Student: Which surface does this antibody Fv cover on the DUF2795 domain-containing protein from Pseudonocardia sp.?

Target: MDQLTHVLAGMPYPAAFWQVIAWADYNGVDSQLREIMRKLPAKTYLSLRDVAVSLERCQLPPNSGNGSAGRPPRPA

Starting Fv: VH: EVQLVESGGGLVQPGGSLRLSCAASGFTFSSYAIHWVRQAPGKGLEWVAYIDLNIGLKSYADSVKGRFTISADTSKNTAYLQMNSLRAEDTAVYYCARGGNTPNPELAYWGQGTLVTVSS VL: DIQMTQSPSSLSASVGDRVTITCRASQSNDDFFAWYQQKPGKAPKLLIYSATTLQSGVPSRFSGSRSGTDFTLTISSLQPEDFATYYCQQEDPLLFTFGQGTKVEIK

Computed backbone of the complex, before any changes:
Amino acid sequence: MDQLTHVLAGMPYPAAFWQVIAWADYNGVDSQLREIMRKLPAKTYLSLRDVAVSLERCQLPPNSGNGSAGRPPRPA
Amino acid sequence: EVQLVESGGGLVQPGGSLRLSCAASGFTFSSYAIHWVRQAPGKGLEWVAYIDLNIGLKSYADSVKGRFTISADTSKNTAYLQMNSLRAEDTAVYYCARGGNTPNPELAYWGQGTLVTVSS
Amino acid sequence: DIQMTQSPSSLSASVGDRVTITCRASQSNDDFFAWYQQKPGKAPKLLIYSATTLQSGVPSRFSGSRSGTDFTLTISSLQPEDFATYYCQQEDPLLFTFGQGTKVEIK
Repeated sequence: MDQLTHVLAGMPYPAAFWQVIAWADYNGVDSQLREIMRKLPAKTYLSLRDVAVSLERCQLPPNSGNGSAGRPPRPA
Repeated sequence: EVQLVESGGGLVQPGGSLRLSCAASGFTFSSYAIHWVRQAPGKGLEWVAYIDLNIGLKSYADSVKGRFTISADTSKNTAYLQMNSLRAEDTAVYYCARGGNTPNPELAYWGQGTLVTVSS
Repeated sequence: DIQMTQSPSSLSASVGDRVTITCRASQSNDDFFAWYQQKPGKAPKLLIYSATTLQSGVPSRFSGSRSGTDFTLTISSLQPEDFATYYCQQEDPLLFTFGQGTKVEIK
């Protein structure tokens, strides 16, 4: 998340998924974060927090247990 | 209703310069990327450059870096391609194209093209 | 750097045939991949984006698929209006690369 904040620093919002990835690539995002970012939903992002929350949800295991049952993935 | 109209093509000598224009209408110009794609006579498509007006990024193909500059004037809804140090291999029809309104960078809308001929 | 190998360079087929065009990307695993159709004297037309998603207004006989770095455009039943040249494109956010094209001729 600190890496995400650094890579996306100064990006204007709203920004489409493709624009988020283009900004990250332009600013030299490392390959590990880039692979995680490719899993982001295909939507328009309203803020850095929106990207960060969506990225955290992409890293959660599906059907991971009782604590996660009430938090379905958002559609694209 | 989305329209892109290229202009400014013509005949130039090698080493010369030319500025192409892409006049846009029917969409919020500052929210999208505008691309230039060229096609030499009888040949395939070659991507040249884009300017993303929403996030303020530009990118160029290696074949044109240092010679071509993409820009835009949002008050005129127009993108430009300044072409300097032109070579015979730059002879082509130049299209401008807009990325779609989806999150991917597909080129859903194209202009009619403008011909640039670089010849002695 | 990314290179696209599109094959075949040309083909002839009859109305009703199944036609397959392939592009191989040298390095990318992204789904940022598109297919375009171009008729003589016209600008290209987007057919498929995100490797497999059909653009609005494109007939359902067109489809896209991916296996690793191999991307395929299929026309399930060729129609007379499908005479055209087809291009693949890798949509890397900083570098767009087109394949060399496949000319489809109707017998």

Tutor: Mainly a helix rich in aromatic residues, plus nearby loops and the arginines of another helix. All structures and binding changes here are computed predictions, not observations. H: and L: mark the antibody's heavy and light chains, each numbered sequentially, and unprefixed residues are the target's. The starting Fv is our first reference.

Student: H:Ile55 in CDR-H2 packs against Pro12, Gln19 and Trp23, and H:Pro103 in CDR-H3 against Ala42. What does H:Ile55Glu + H:Pro103Ala do?

Tutor: It is predicted to be strongly deleterious, and no reliable pose emerges. A charge on that largely nonpolar patch may be costly, as may losing proline's rigidity, but the changes can't be separated.

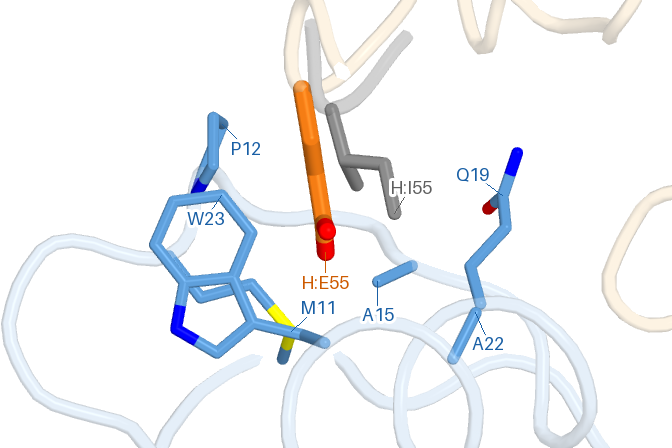
H:Ile55Glu overlaid on the reference pose near Pro12, Gln19 and Trp23, with the old side chain gray, the new one orange and target residues blue. These views use one predicted model apiece and draw its polar contacts as dashes; the text goes by what most predictions agree on, which may be fewer bonds.

Student: L:Phe32 in CDR-L1 rests on Phe17. What about L:Phe32Asp?

Tutor: That candidate is predicted to bind more weakly. Its placement is uncertain, but a small carboxylate is probably a poor substitute for a ring against another ring.

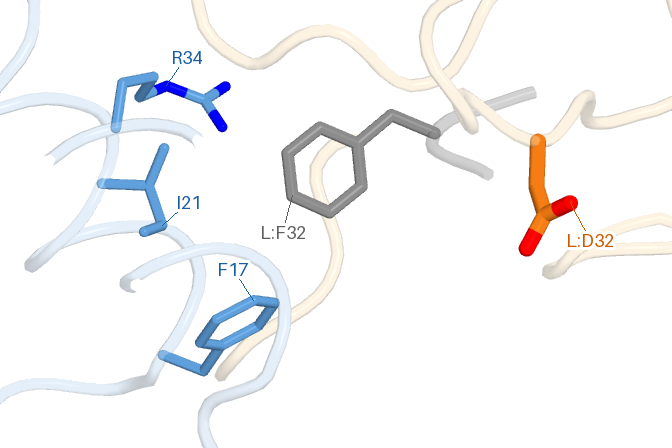
L:Phe32Asp overlaid on the reference pose beside Phe17, Ile21 and Arg34.

Student: Take H:Leu57Phe + L:Asp30Glu. The leucine lies against Ala22, Trp23 and Tyr26, and the aspartate forms salt bridges with Arg34 and Arg38.

Tutor: The pair is predicted to destabilize the complex greatly, leaving no trustworthy pose. Both changes keep the chemistry and add size, so crowding is plausible at either site.

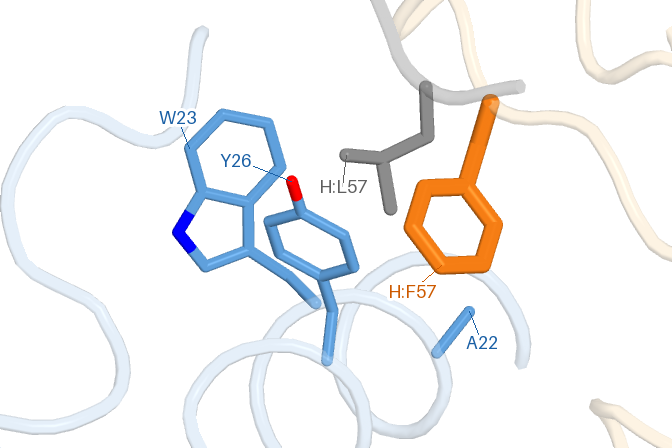
H:Leu57Phe with Ala22, Trp23 and Tyr26.

Student: And L:Asp30Asn alone, at that same position by the arginines?

Tutor: It is predicted to bind worse. Asparagine keeps the shape and drops the charge, but without a dependable pose, the cause stays open.

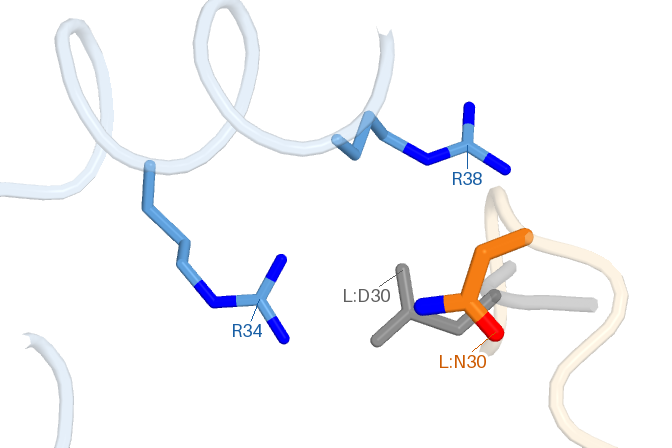
L:Asp30Asn overlaid on the reference pose near Arg34 and Arg38.

Student: In CDR-L3, L:Leu94 packs against Asp25 and Tyr26. How does L:Leu94Tyr fare?

Tutor: It is predicted to bind far more weakly, and its contacts are unresolved. The end of this helix may suit leucine's size and shape better than a long, rigid ring.

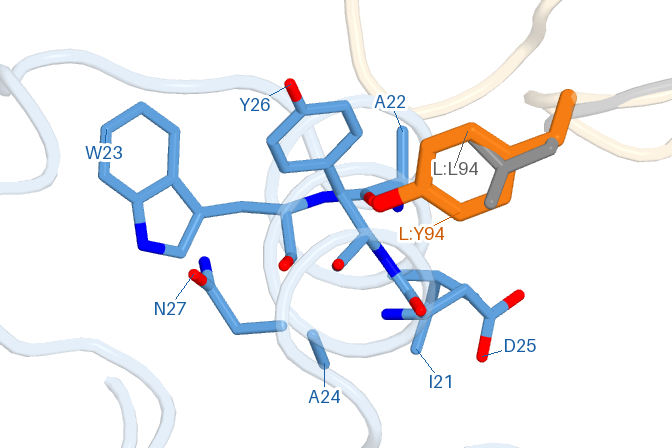
L:Leu94Tyr overlaid on the reference pose near Ala22, Asp25 and Tyr26.

Student: What of H:Ile55Leu + L:Leu94Glu, changing the residue on Pro12, Gln19 and Trp23 and the one on Asp25 and Tyr26?

Tutor: Together they are predicted to be highly deleterious, with no settled pose. Glutamate could repel Asp25, though leucine's different branching might also matter.

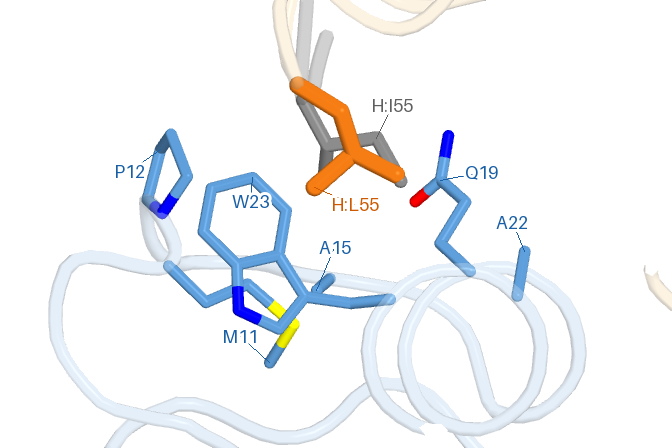
H:Ile55Leu overlaid on the reference pose near Pro12, Gln19 and Trp23.

Student: H:Pro105 in CDR-H3 sits against Trp18. Suppose we make H:Pro105Phe.

Tutor: That is predicted to destabilize the complex severely. The pose is unclear, but H:Ala33, H:Tyr50, L:Pro93 and L:Phe96 also surround Trp18 in the reference, so room for a larger ring is probably scarce.

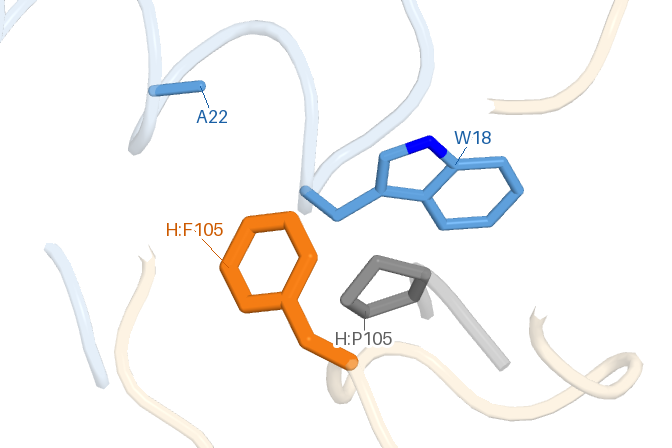
H:Pro105Phe beside Trp18 and Ala22.

Student: And H:Pro105Gly, at the same contact with Trp18?

Tutor: This candidate is predicted to bind worse, though less drastically, and it too can't be placed reliably. Glycine removes the packing surface and loosens the backbone. Both results suggest that proline's compact, rigid ring fits here.

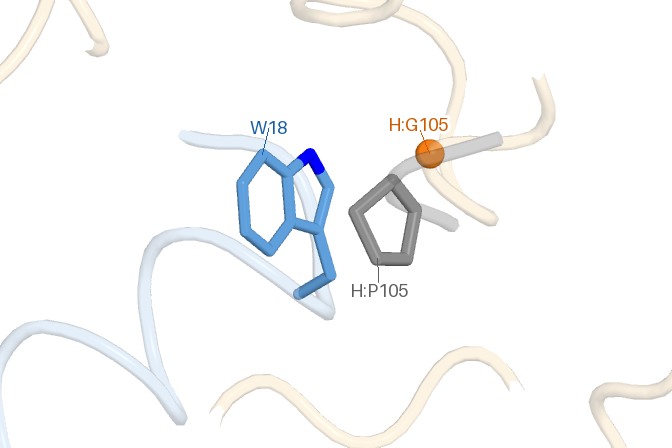
H:Pro105Gly beside Trp18.

Student: L:Pro93 in CDR-L3 touches Trp18, Ile21 and Ala22. What happens with L:Pro93Trp?

Tutor: It is predicted to bind much worse, with no convincing pose. Proline nestles close to the helix, and tryptophan probably can't reproduce that fit or the loop's shape.

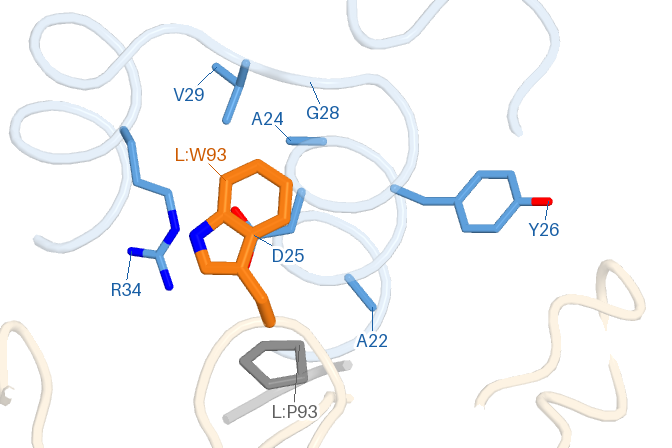
L:Pro93Trp overlaid on the reference pose near Ala22, Asp25, Tyr26 and Arg34.

Student: H:Tyr50 in CDR-H2 also leans on Trp18. What about H:Tyr50Asn?

Tutor: The change is predicted to be deleterious. The new contacts are uncertain, but a short amide would likely cover less of the indole than tyrosine does.

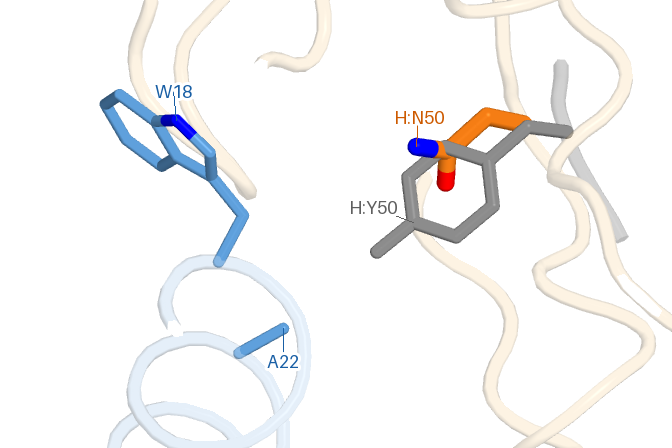
H:Tyr50Asn with Trp18 and Ala22.

Student: L:Asp30Ile replaces the aspartate paired with Arg34 and Arg38. How does that do?

Tutor: It is predicted to bind far more tightly and becomes the reference. Isoleucine only grazes Arg38, but neighboring L:Asp31 now forms a salt bridge with Arg34, and H:Pro103 gains packing against Lys43. Since asparagine is unfavorable here, removing the charge can't be the whole explanation. The branched side chain may settle the loop so that L:Asp31 takes over the pairing.

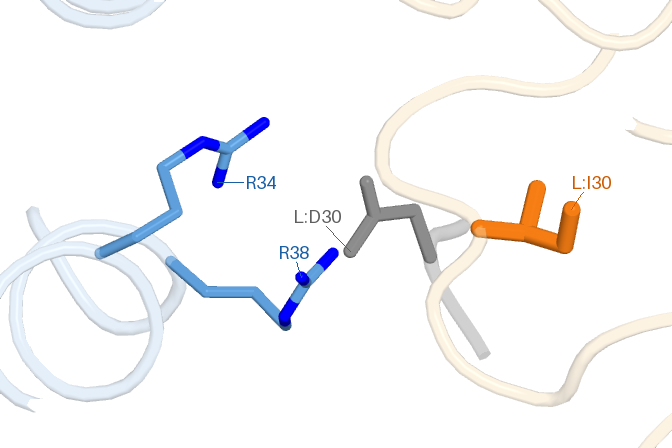
L:Asp30Ile near Arg34 and Arg38.

Student: In this reference, H:Pro103 packs against Ala16, Ala42 and Lys43 and shares a backbone hydrogen bond with Trp18, while L:Ile30 just brushes Arg38. What does H:Pro103Lys + L:Ile30Ala do?

Tutor: It is predicted to destabilize the complex greatly. The lysine hardly reaches Trp18, the alanine has no lasting target contact, and H:Ala33 loses its packing on Trp18. A flexible cation may sit poorly near Lys43, but losing isoleucine could contribute too.

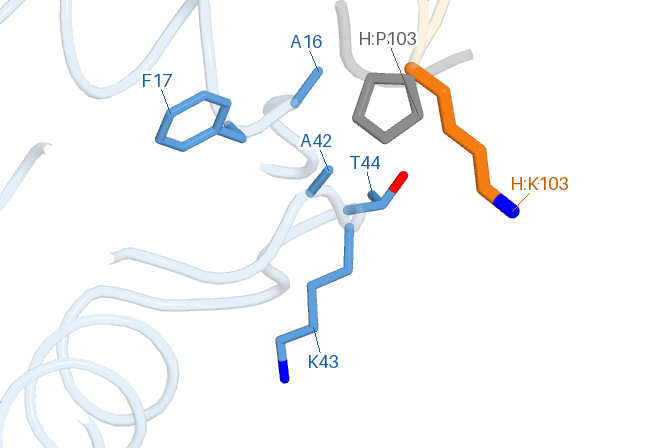
H:Pro103Lys with Ala16, Ala42 and Lys43.

Student: L:Pro93 now rests on Ile21 and Ala22. What about L:Pro93Asp?

Tutor: It is predicted to be strongly deleterious, and no firm pose results. Aspartate brings charge to a nonpolar spot near Asp25. Like tryptophan, it also gives up proline's backbone constraint, which may be the common cause.

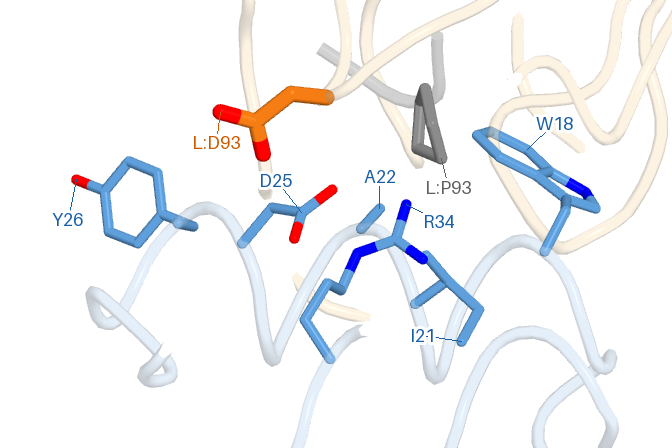
L:Pro93Asp overlaid on the reference pose near Ile21, Ala22 and Asp25.

Student: Consider L:Ile30Val + L:Leu94Arg. The isoleucine skims Arg38, and the leucine packs against Ala22, Asp25 and Tyr26.

Tutor: The candidate is predicted to bind far worse. Valine still skims Arg38. Arginine forms a salt bridge with Asp25, but loses Ala22 and Tyr26 and approaches the like-charged Arg34. L:Pro93 gains contact with Trp18, while H:Pro103 loses its backbone hydrogen bond there. The salt bridge may not repay these losses, though valine's share is unknown.

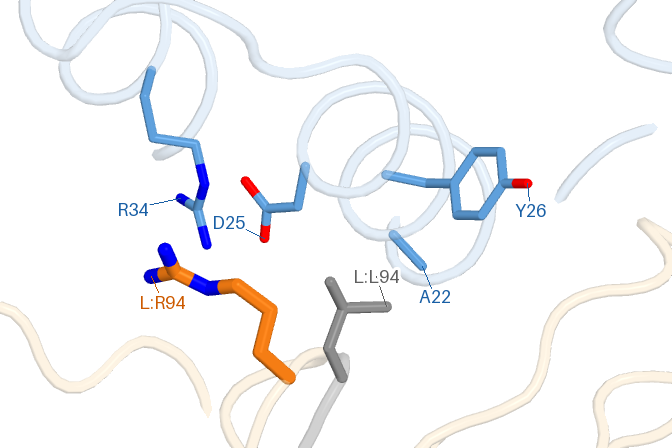
L:Leu94Arg with Ala22, Asp25, Tyr26 and Arg34.

Student: H:Asp52 in CDR-H2 packs against Gln19 and hydrogen-bonds to it. How does H:Asp52Ser fare?

Tutor: It is predicted to bind much more weakly. Serine keeps a hydrogen bond but not the packing. H:Asn54 also loses packing on Gln19, and Trp18 loses its contact with L:Phe32 and its backbone bond with H:Pro103, although L:Asp92 gains a salt bridge with Arg34. Aspartate may therefore help position the wider interface.

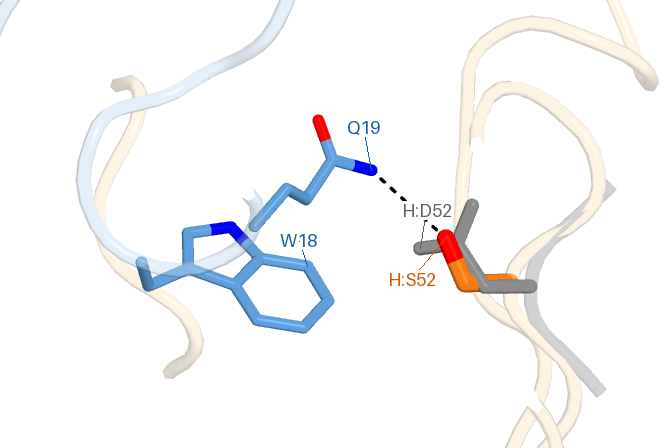
H:Asp52Ser beside Trp18 and Gln19.

Student: What about H:Pro103His + L:Leu94Arg? The proline meets Ala16, Trp18, Ala42 and Lys43, and the leucine meets Ala22, Asp25 and Tyr26.

Tutor: This pair is predicted to be highly deleterious. Histidine packs against Lys43 and Thr44 and hydrogen-bonds to Thr44, but leaves proline's other partners. Arginine touches Asp25 without a salt bridge and lies near Arg34 and Arg38. Lost packing and repulsion are plausible, but neither change is isolated.

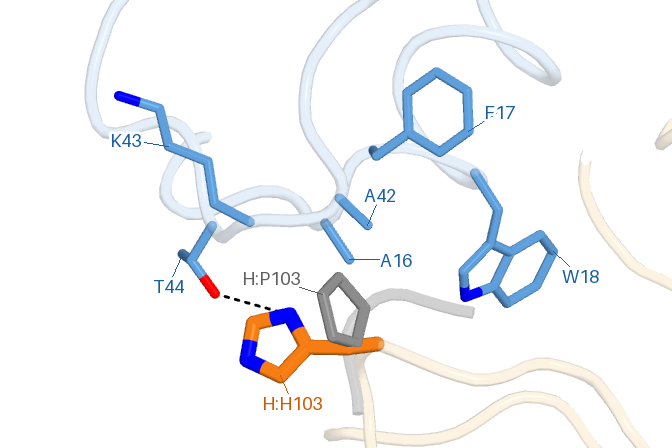
H:Pro103His with Ala16, Trp18, Ala42, Lys43 and Thr44.

Student: In CDR-H3, H:Asn101 has no lasting target contact, and H:Asn104 only grazes Phe17, Trp18 and Ala42. What does H:Asn101Asp + H:Asn104Tyr do?

Tutor: It is predicted to stabilize the complex and becomes the reference. Tyrosine packs against Ala42, while aspartate still makes no steady contact. H:Asn54 loses packing on Gln19, and L:Leu94 on Ala22. The ring may fill space that asparagine leaves empty, but an indirect contribution from aspartate can't be excluded.

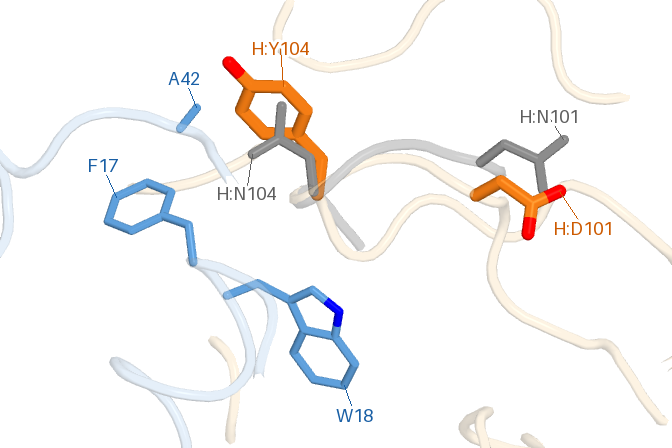
H:Asn101Asp + H:Asn104Tyr with Phe17, Trp18 and Ala42.

Student: L:Asn29 in CDR-L1 has a backbone hydrogen bond with Arg38. What about L:Asn29Thr?

Tutor: It is predicted to be neutral, so the reference stays. Threonine packs against Arg38 in place of the hydrogen bond, perhaps an even trade.

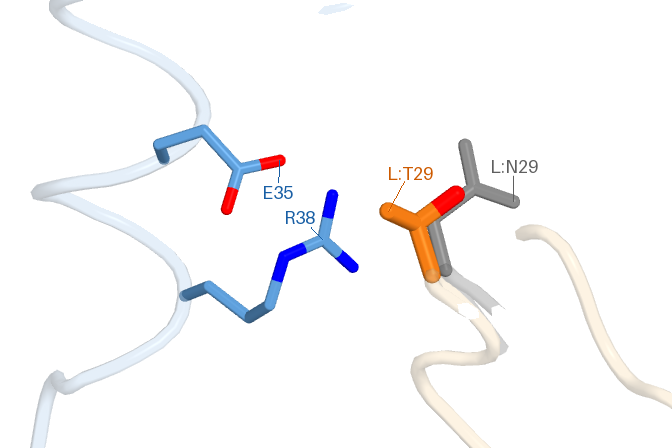
L:Asn29Thr near Glu35 and Arg38.

Student: Which design comes out best overall?

Tutor: The one carrying L:Asp30Ile + H:Asn101Asp + H:Asn104Tyr. It is predicted to bind far better than the start, with a confidently modelled interface.

Final Fv: VH: EVQLVESGGGLVQPGGSLRLSCAASGFTFSSYAIHWVRQAPGKGLEWVAYIDLNIGLKSYADSVKGRFTISADTSKNTAYLQMNSLRAEDTAVYYCARGGDTPYPELAYWGQGTLVTVSS VL: DIQMTQSPSSLSASVGDRVTITCRASQSNIDFFAWYQQKPGKAPKLLIYSATTLQSGVPSRFSGSRSGTDFTLTISSLQPEDFATYYCQQEDPLLFTFGQGTKVEIK

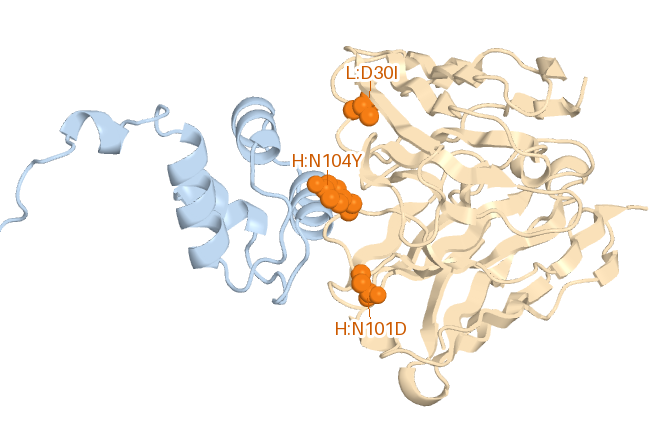
The final complex, with the target pale blue, the binder pale orange and side chains that differ from the start as orange spheres.

Student: So what does this target want from a binder?

Tutor: The predictions favor a close fit around Trp18, with small H:Ala33, compact H:Pro105 and aromatic H:Tyr50 and L:Phe32, which also covers Phe17. Gln19 suits the hydrogen bonding of H:Asp52 and H:Asn54. The rest of that helix suits moderately sized nonpolar residues: H:Ile55, H:Leu57, L:Pro93 and L:Leu94, though the first two are tested only in pairs.

At the edges, the predictions favor H:Pro103 and H:Tyr104 against Ala42, the latter introduced together with H:Asp101, and L:Ile30 beside an L:Asp31 that pairs with Arg34 and Arg38. L:Asn29 tolerates threonine. They disfavor bulky rings replacing H:Pro105, L:Pro93 or L:Leu94, charges on nonpolar patches, and trimming side chains around Trp18 and Gln19.